# Mutating a minibinder against a THAP4-like β-barrel

The target was a THAP4-like heme-binding beta-barrel domain-containing protein from the Telluria group.

Target sequence: MFSLDDFAQLQFLEGRWKGVAPYGKEFFEEYTRPEPAVFQSHRFPDSAFTGHTDGATISLKDGEVISQWGEYTWKASSIGADSAAFEPVNAPSQFVWRRVDDATLEARQHWTADGKAQEFTLQLTKLN

Starting binder: GISEEEMERLAVILYRLFGDEDDVLDTFFRLNPRNPDDPDGREAARRFRRVLRRVRRRIFGRNR

Predicted complex (target, then binder):
Amino acid sequence: MFSLDDFAQLQFLEGRWKGVAPYGKEFFEEYTRPEPAVFQSHRFPDSAFTGHTDGATISLKDGEVISQWGEYTWKASSIGADSAAFEPVNAPSQFVWRRVDDATLEARQHWTADGKAQEFTLQLTKLN
Amino acid sequence: GISEEEMERLAVILYRLFGDEDDVLDTFFRLNPRNPDDPDGREAARRFRRVLRRVRRRIFGRNR
């Protein structure tokens, strides 16, 4: 069970971030905290950070922390000052955030295909 | 070849990271090179695009 103080540790996610798809284009994401028990992400098409396309809502309710992205949901299994793990509830993979340093965030996903462990990892760079 | 179940997993995984349909499509094909049984990749592309449309509907709140 997570307290509000436990939940507040997700503040390592706050800010504006830039990522680069493998061999692809830059993408942009912003995390904000609109309420004490809510973190909100929004995706943006460019570095102007206007006109978001999608986003996930991470909320604390009754000691549980749920990330919801459309119909897909994850439940937090651990929350620390520089990392958080989310287990799939209605989603295909475990999602793990790790703050590598002051300017770098790692997003990692884990799943199993045909009995074999699979992983996809990206780094995002903090803007300003 | 890659099952529809795995295609759907990859579509959700990649879209959650990039949030752009073209980047997802490009990344899928970079991660899954052409199979000798589908040398043009046209069947895989059609199936993945159909899967991706379904995934996008679930992200943006549309019901079926």

All structures and binding effects here were computed predictions, not laboratory measurements.

## 1. L14V

The binder's L14, in helix 1, rested against target F120. The L14V variant was a drop, predicted to bind far worse than the starting design. Valine made no consistent target contact, probably because it was too short to reach the aromatic ring.

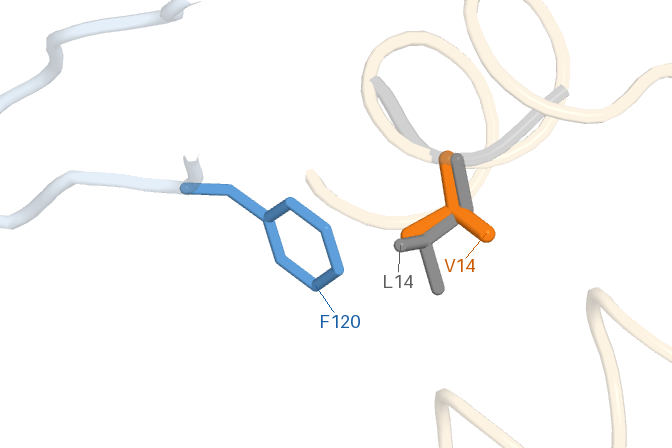
L14V beside target F120, with the old side chain gray, the new one orange and the target blue. Only one of the repeated predictions is pictured each time, with dashes for its possible hydrogen bonds; the description keeps to bonds found in a majority of the models.

## 2. R64N

The binder's C-terminal R64 had no lasting contact with the target. With R64N made, the binder was expected to bind about equally well, so the start remained the running best. Asparagine also stayed clear of the interface, which likely explained the indifference.

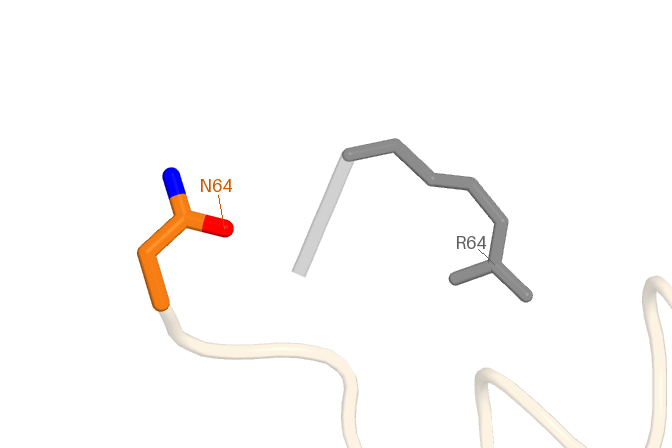
R64N, with the old binder overlaid on the new pose and no target residue near enough to draw.

## 3. I13L

I13, in binder helix 1, touched target P92, S93, Q109 and W111, and made a backbone hydrogen bond to Q109. The predicted verdict on I13L was a large loss. Leucine touched only target Q109 and F120, while binder R16 and L17 lost target F95. The two isomers are similarly hydrophobic, so shape was the likely problem.

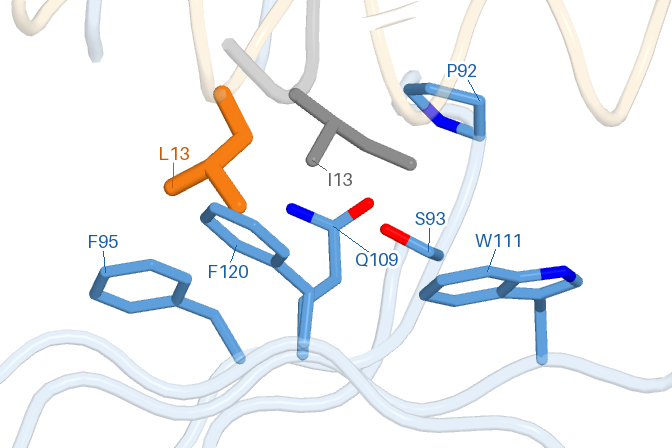
I13L among target P92, S93, F95, Q109, W111 and F120.

## 4. E6Y, L14Q, D23R

In the binder, E6 hydrogen-bonded to target W111, L14 met target F120, and helix 2's D23 lay against target A21 and K25. This mutant was a drop, with weaker predicted binding. Y6 lost its contact, while Q14 and R23 kept their partners. A polar amide against an aromatic ring, or arginine beside lysine, might have hurt, but no mutation was isolated.

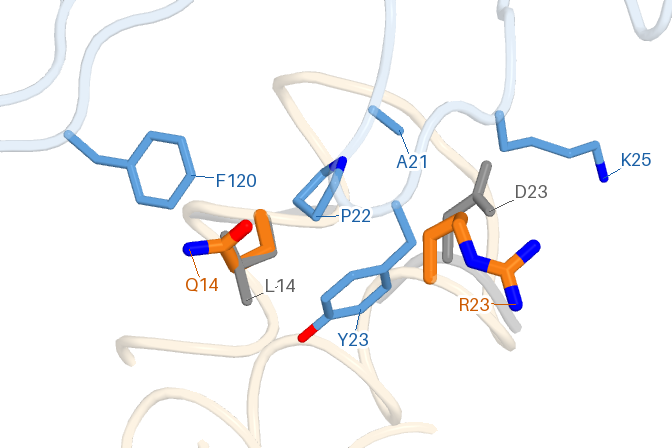
D23R and L14Q near target A21, Y23, K25 and F120.

## 5. R16S, L17Y, G19E

Binder R16 formed a salt bridge with target E29, hydrogen-bonded to Y31 and touched W69 and F95. Binder L17 met target F95, F120 and L122, and loop residue G19 grazed target R43, T53 and D54.

With these mutations made, the binder was modelled to bind worse. S16 lost target E29, Y31 and F95 but hydrogen-bonded to Q109. Y17 lost target F95 and a backbone bond to R43, and E19 leaned on target T53. Disrupted hydrophobic packing was plausible, since binder F18 also lost target F27 and F120.

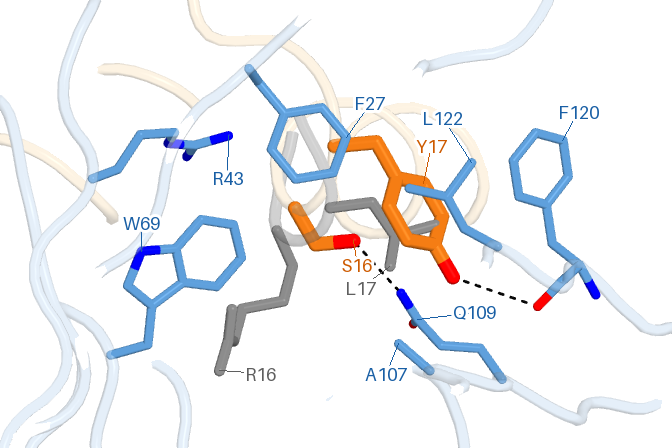
L17Y and R16S amid target R43, W69, Q109, F120 and L122.

## 6. L10A, I59V, F60T

Binder L10 touched target W111. In helix 3, I59 lay against target W69 and Y72, and F60 against target T53 and D54. The predicted verdict was a gain, and this mutant became the running best.

A10 lost its contact, V59 kept both aromatics, and T60 only brushed target T53. Binder D20 gained target K25 and binder D23 gained target Y23, while the R16 salt bridge disappeared. Trimming bulk may have let the binder settle better, though no single mutation could take the credit.

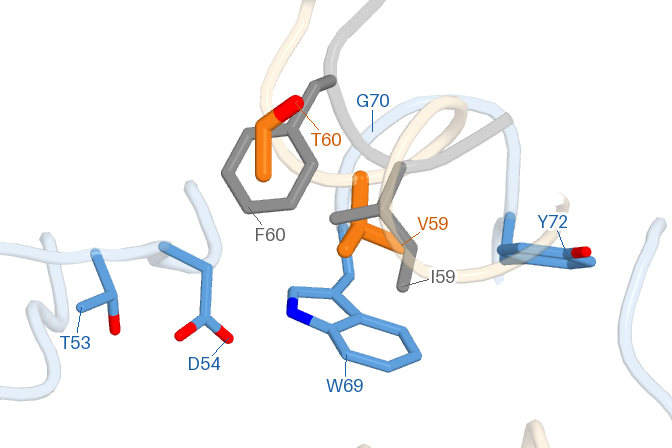
I59V and F60T beside target T53, D54, W69 and Y72.

## 7. G19E, D20Y, V59T

In the binder, G19 skimmed target R43, D20 formed a salt bridge with target K25, and V59 touched target W69 and Y72. The variant was a drop, predicted to bind worse than the running best. E19 made only glancing contacts, Y20 traded the salt bridge for a hydrogen bond to target P45's backbone, and T59 kept its partners. Losing either the charge pair or the flexible glycine could have been responsible.

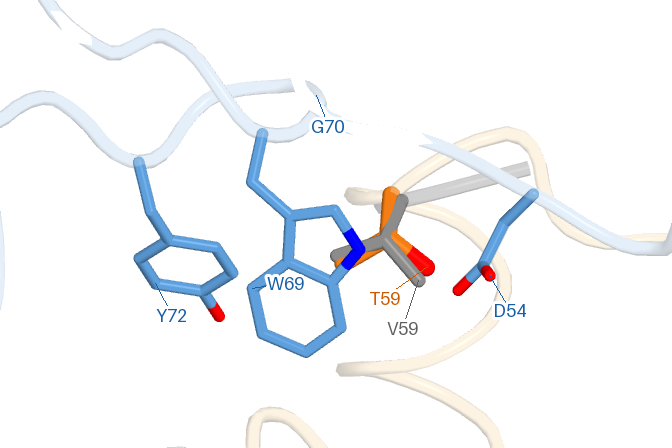
V59T near target D54, W69, G70 and Y72.

## 8. D23S

Binder D23 touched target A21 and Y23 and hydrogen-bonded to the backbone of Y23 and K25. With D23S made, predicted binding stayed about the same, and the mutation was not kept. Serine merely grazed target A21 and K25, while binder R16 regained target E29. The aspartate's bonds seemed dispensable, perhaps because water could replace them.

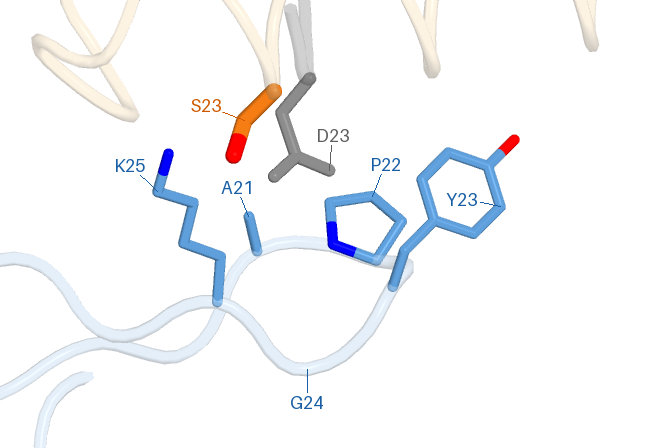
D23S beside target A21, P22, Y23 and K25.

## 9. R16H

Binder R16 touched target W69 and F95 and made a backbone bond to target R43, close to that residue's like charge. The predicted verdict on R16H was neutral, leaving the running best unchanged. Histidine kept those contacts and added target W74 and a hydrogen bond to Q109. Losses nearby, including binder F18's contact with target F120, may have offset this.

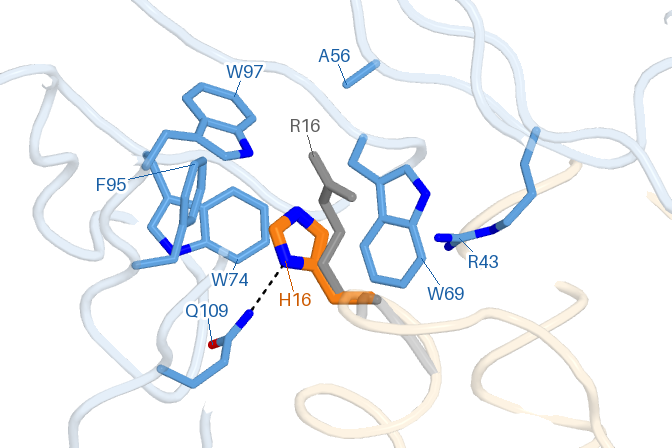
R16H among target R43, W69, W74, F95 and Q109.

## 10. Y15M, R16I, F18V

Binder Y15 and R16 both touched target W69 and made backbone bonds to target R43. Binder F18 spanned target A21, P22, F27, F120 and L122. The variant was a drop, with poorer predicted binding. M15 and I16 preserved their contacts, but V18 reached only target A21 and F27. Underfilling that hydrophobic patch was the likeliest cause, though it was not tested alone.

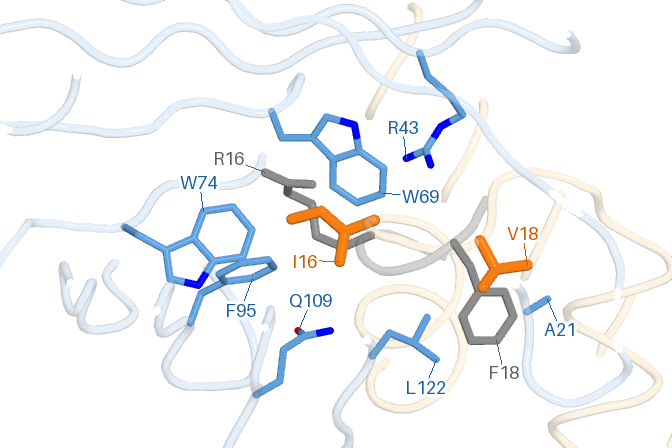
R16I and F18V near target A21, R43, W69, F95 and L122.

## 11. V12A

V12, in binder helix 1, sat against target Y72 and P92. With V12A made, the binder was expected to bind worse. Alanine kept both partners but presumably buried less surface, and binder L17 lost target A107 and Q109.

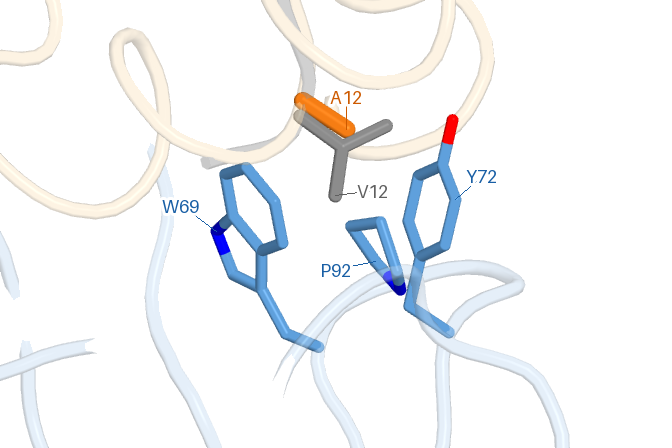
V12A beside target W69, Y72 and P92.

## 12. D23I, R30I, V55S

In the binder, D23 contacted target A21, Y23 and K25, R30 touched target Y23, and V55 grazed target Y72. The predicted verdict was neutral, so none was carried forward. I23 met target A21, K25 and F27, I30 met target P22 and Y23, and S55 still only skimmed Y72. New hydrophobic contacts may have balanced the lost polar ones.

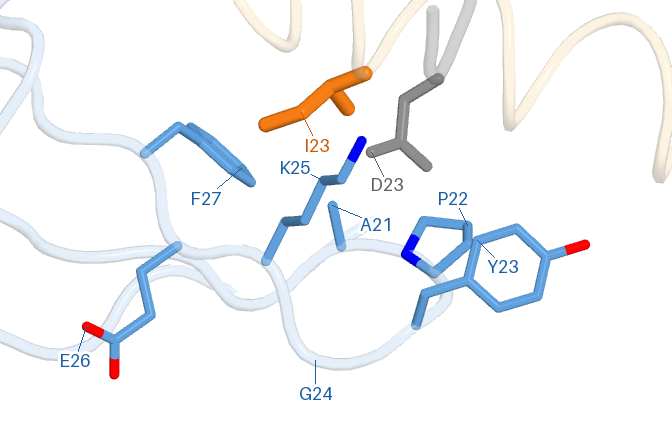
D23I near target A21, Y23, K25 and F27.

## 13. I13F, G19N, D26N

Binder I13 touched target P92, S93, Q109 and W111, G19 brushed target R43, and D26 lay on target Y23. This variant was a drop, computed to bind worse. F13 left target P92, S93 and W111 for F95, A107, R108 and F120, keeping Q109. N19 hydrogen-bonded to target T53, and N26 kept its partner. The shift at 13 resembled leucine's, suggesting another shape mismatch, although the other mutations could have contributed.

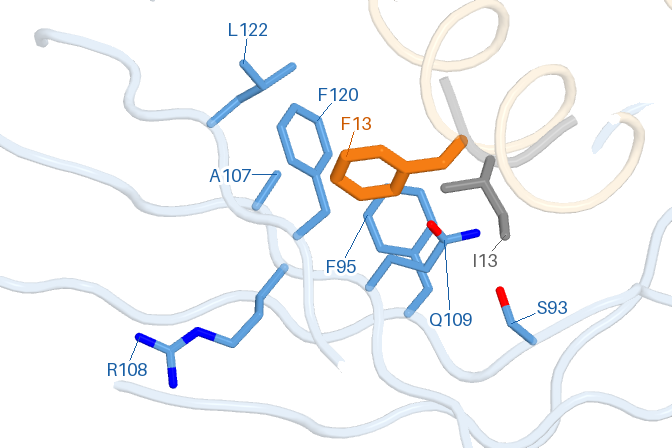
I13F among target S93, F95, A107, Q109 and F120.

## 14. F18Y, L31V, R58N

Binder F18 covered the hydrophobic patch around target F27, and L31 touched target F120. Binder R58 made a salt bridge with target E71 and a hydrogen bond to Y72. With all three mutations made, predicted binding was worse. Y18 lost target F27, V31 lost its contact, and N58 held target E71 without the charge pair and lost Y72. Any of these could have mattered.

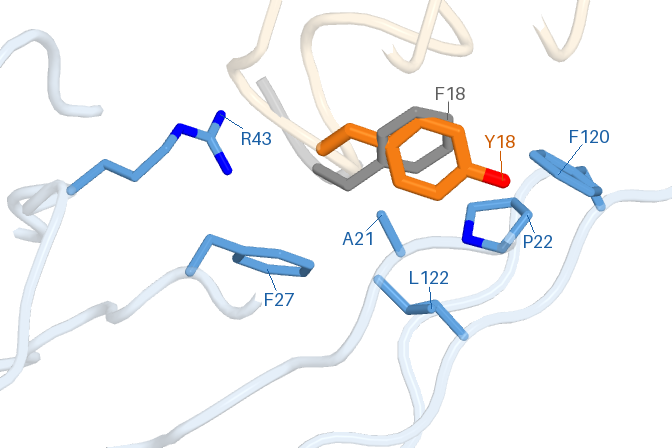
F18Y against target A21, P22, F27, F120 and L122.

## 15. I13P

Binder I13 still rested on target P92, S93, Q109 and W111. The predicted verdict on I13P was a gain, making it the running best. Proline kept all but P92. Binder A10 gained target W111, V12 gained target W74, and E6 hydrogen-bonded to target D114's backbone.

Proline usually destabilizes helices, but here its compact ring, or a slight bend, may have seated helix 1 more closely. Unlike leucine and phenylalanine, it stayed on target S93 and W111.

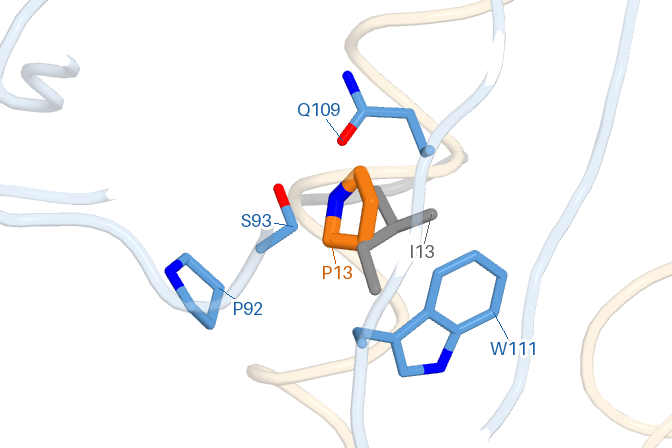
I13P beside target P92, S93, Q109 and W111.

## 16. R16H

In the proline background, binder R16 touched target W69 and kept its backbone bond to target R43. The R16H variant brought no predicted gain or loss and was not kept. Histidine added target W74, F95 and a hydrogen bond to Q109, while binder L17 lost target L122. Again, the changes may have cancelled out.

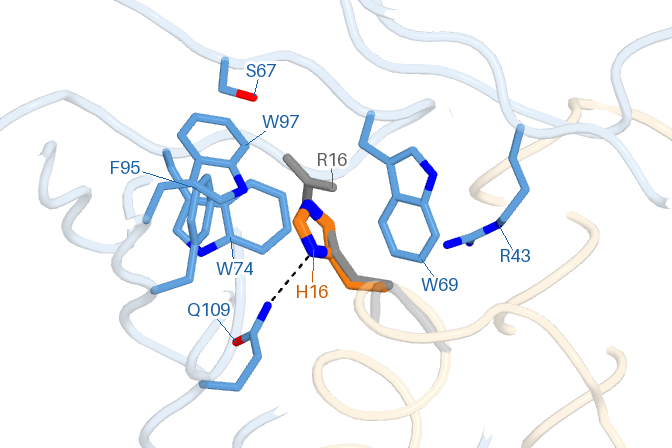
R16H among target R43, W69, W74, F95 and Q109.

## What this target wanted

The best design carried L10A, I13P, I59V and F60T. It had a confidently modelled interface and was predicted to bind far better than the start.

Final binder: GISEEEMERAAVPLYRLFGDEDDVLDTFFRLNPRNPDDPDGREAARRFRRVLRRVRRRVTGRNR

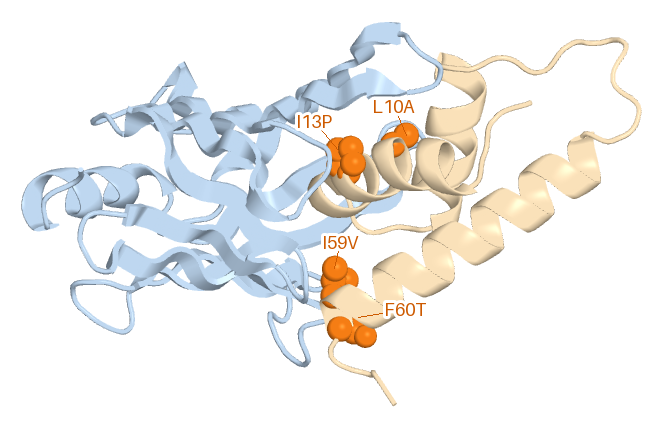
The final complex, with the target pale blue, the binder pale orange and the mutated side chains as orange spheres.

The predictions favored a close hydrophobic fit along binder helix 1: valine at 12 against target Y72 and P92, compact proline at 13 against target S93 and W111, and leucine at 14 reaching target F120. Binder L17 and F18 covered the patch around target F120 and L122, though replacements were tried only in combinations.

Binder 15 and 16 held target R43 through their backbones and touched W69, and either arginine or histidine served at 16. The best design also paired binder D20 with target K25 and binder R58 with target E71, and set V59 against target W69 and Y72. Smaller residues at binder 10, 59 and 60 were favored as a set, while 23 and 64 were tolerant.

The predictions argued against shortening binder 12 or 14 and against leucine at 13. Less certainly, they disfavored phenylalanine at 13 and replacing G19, since every mutant with those changes fared worse.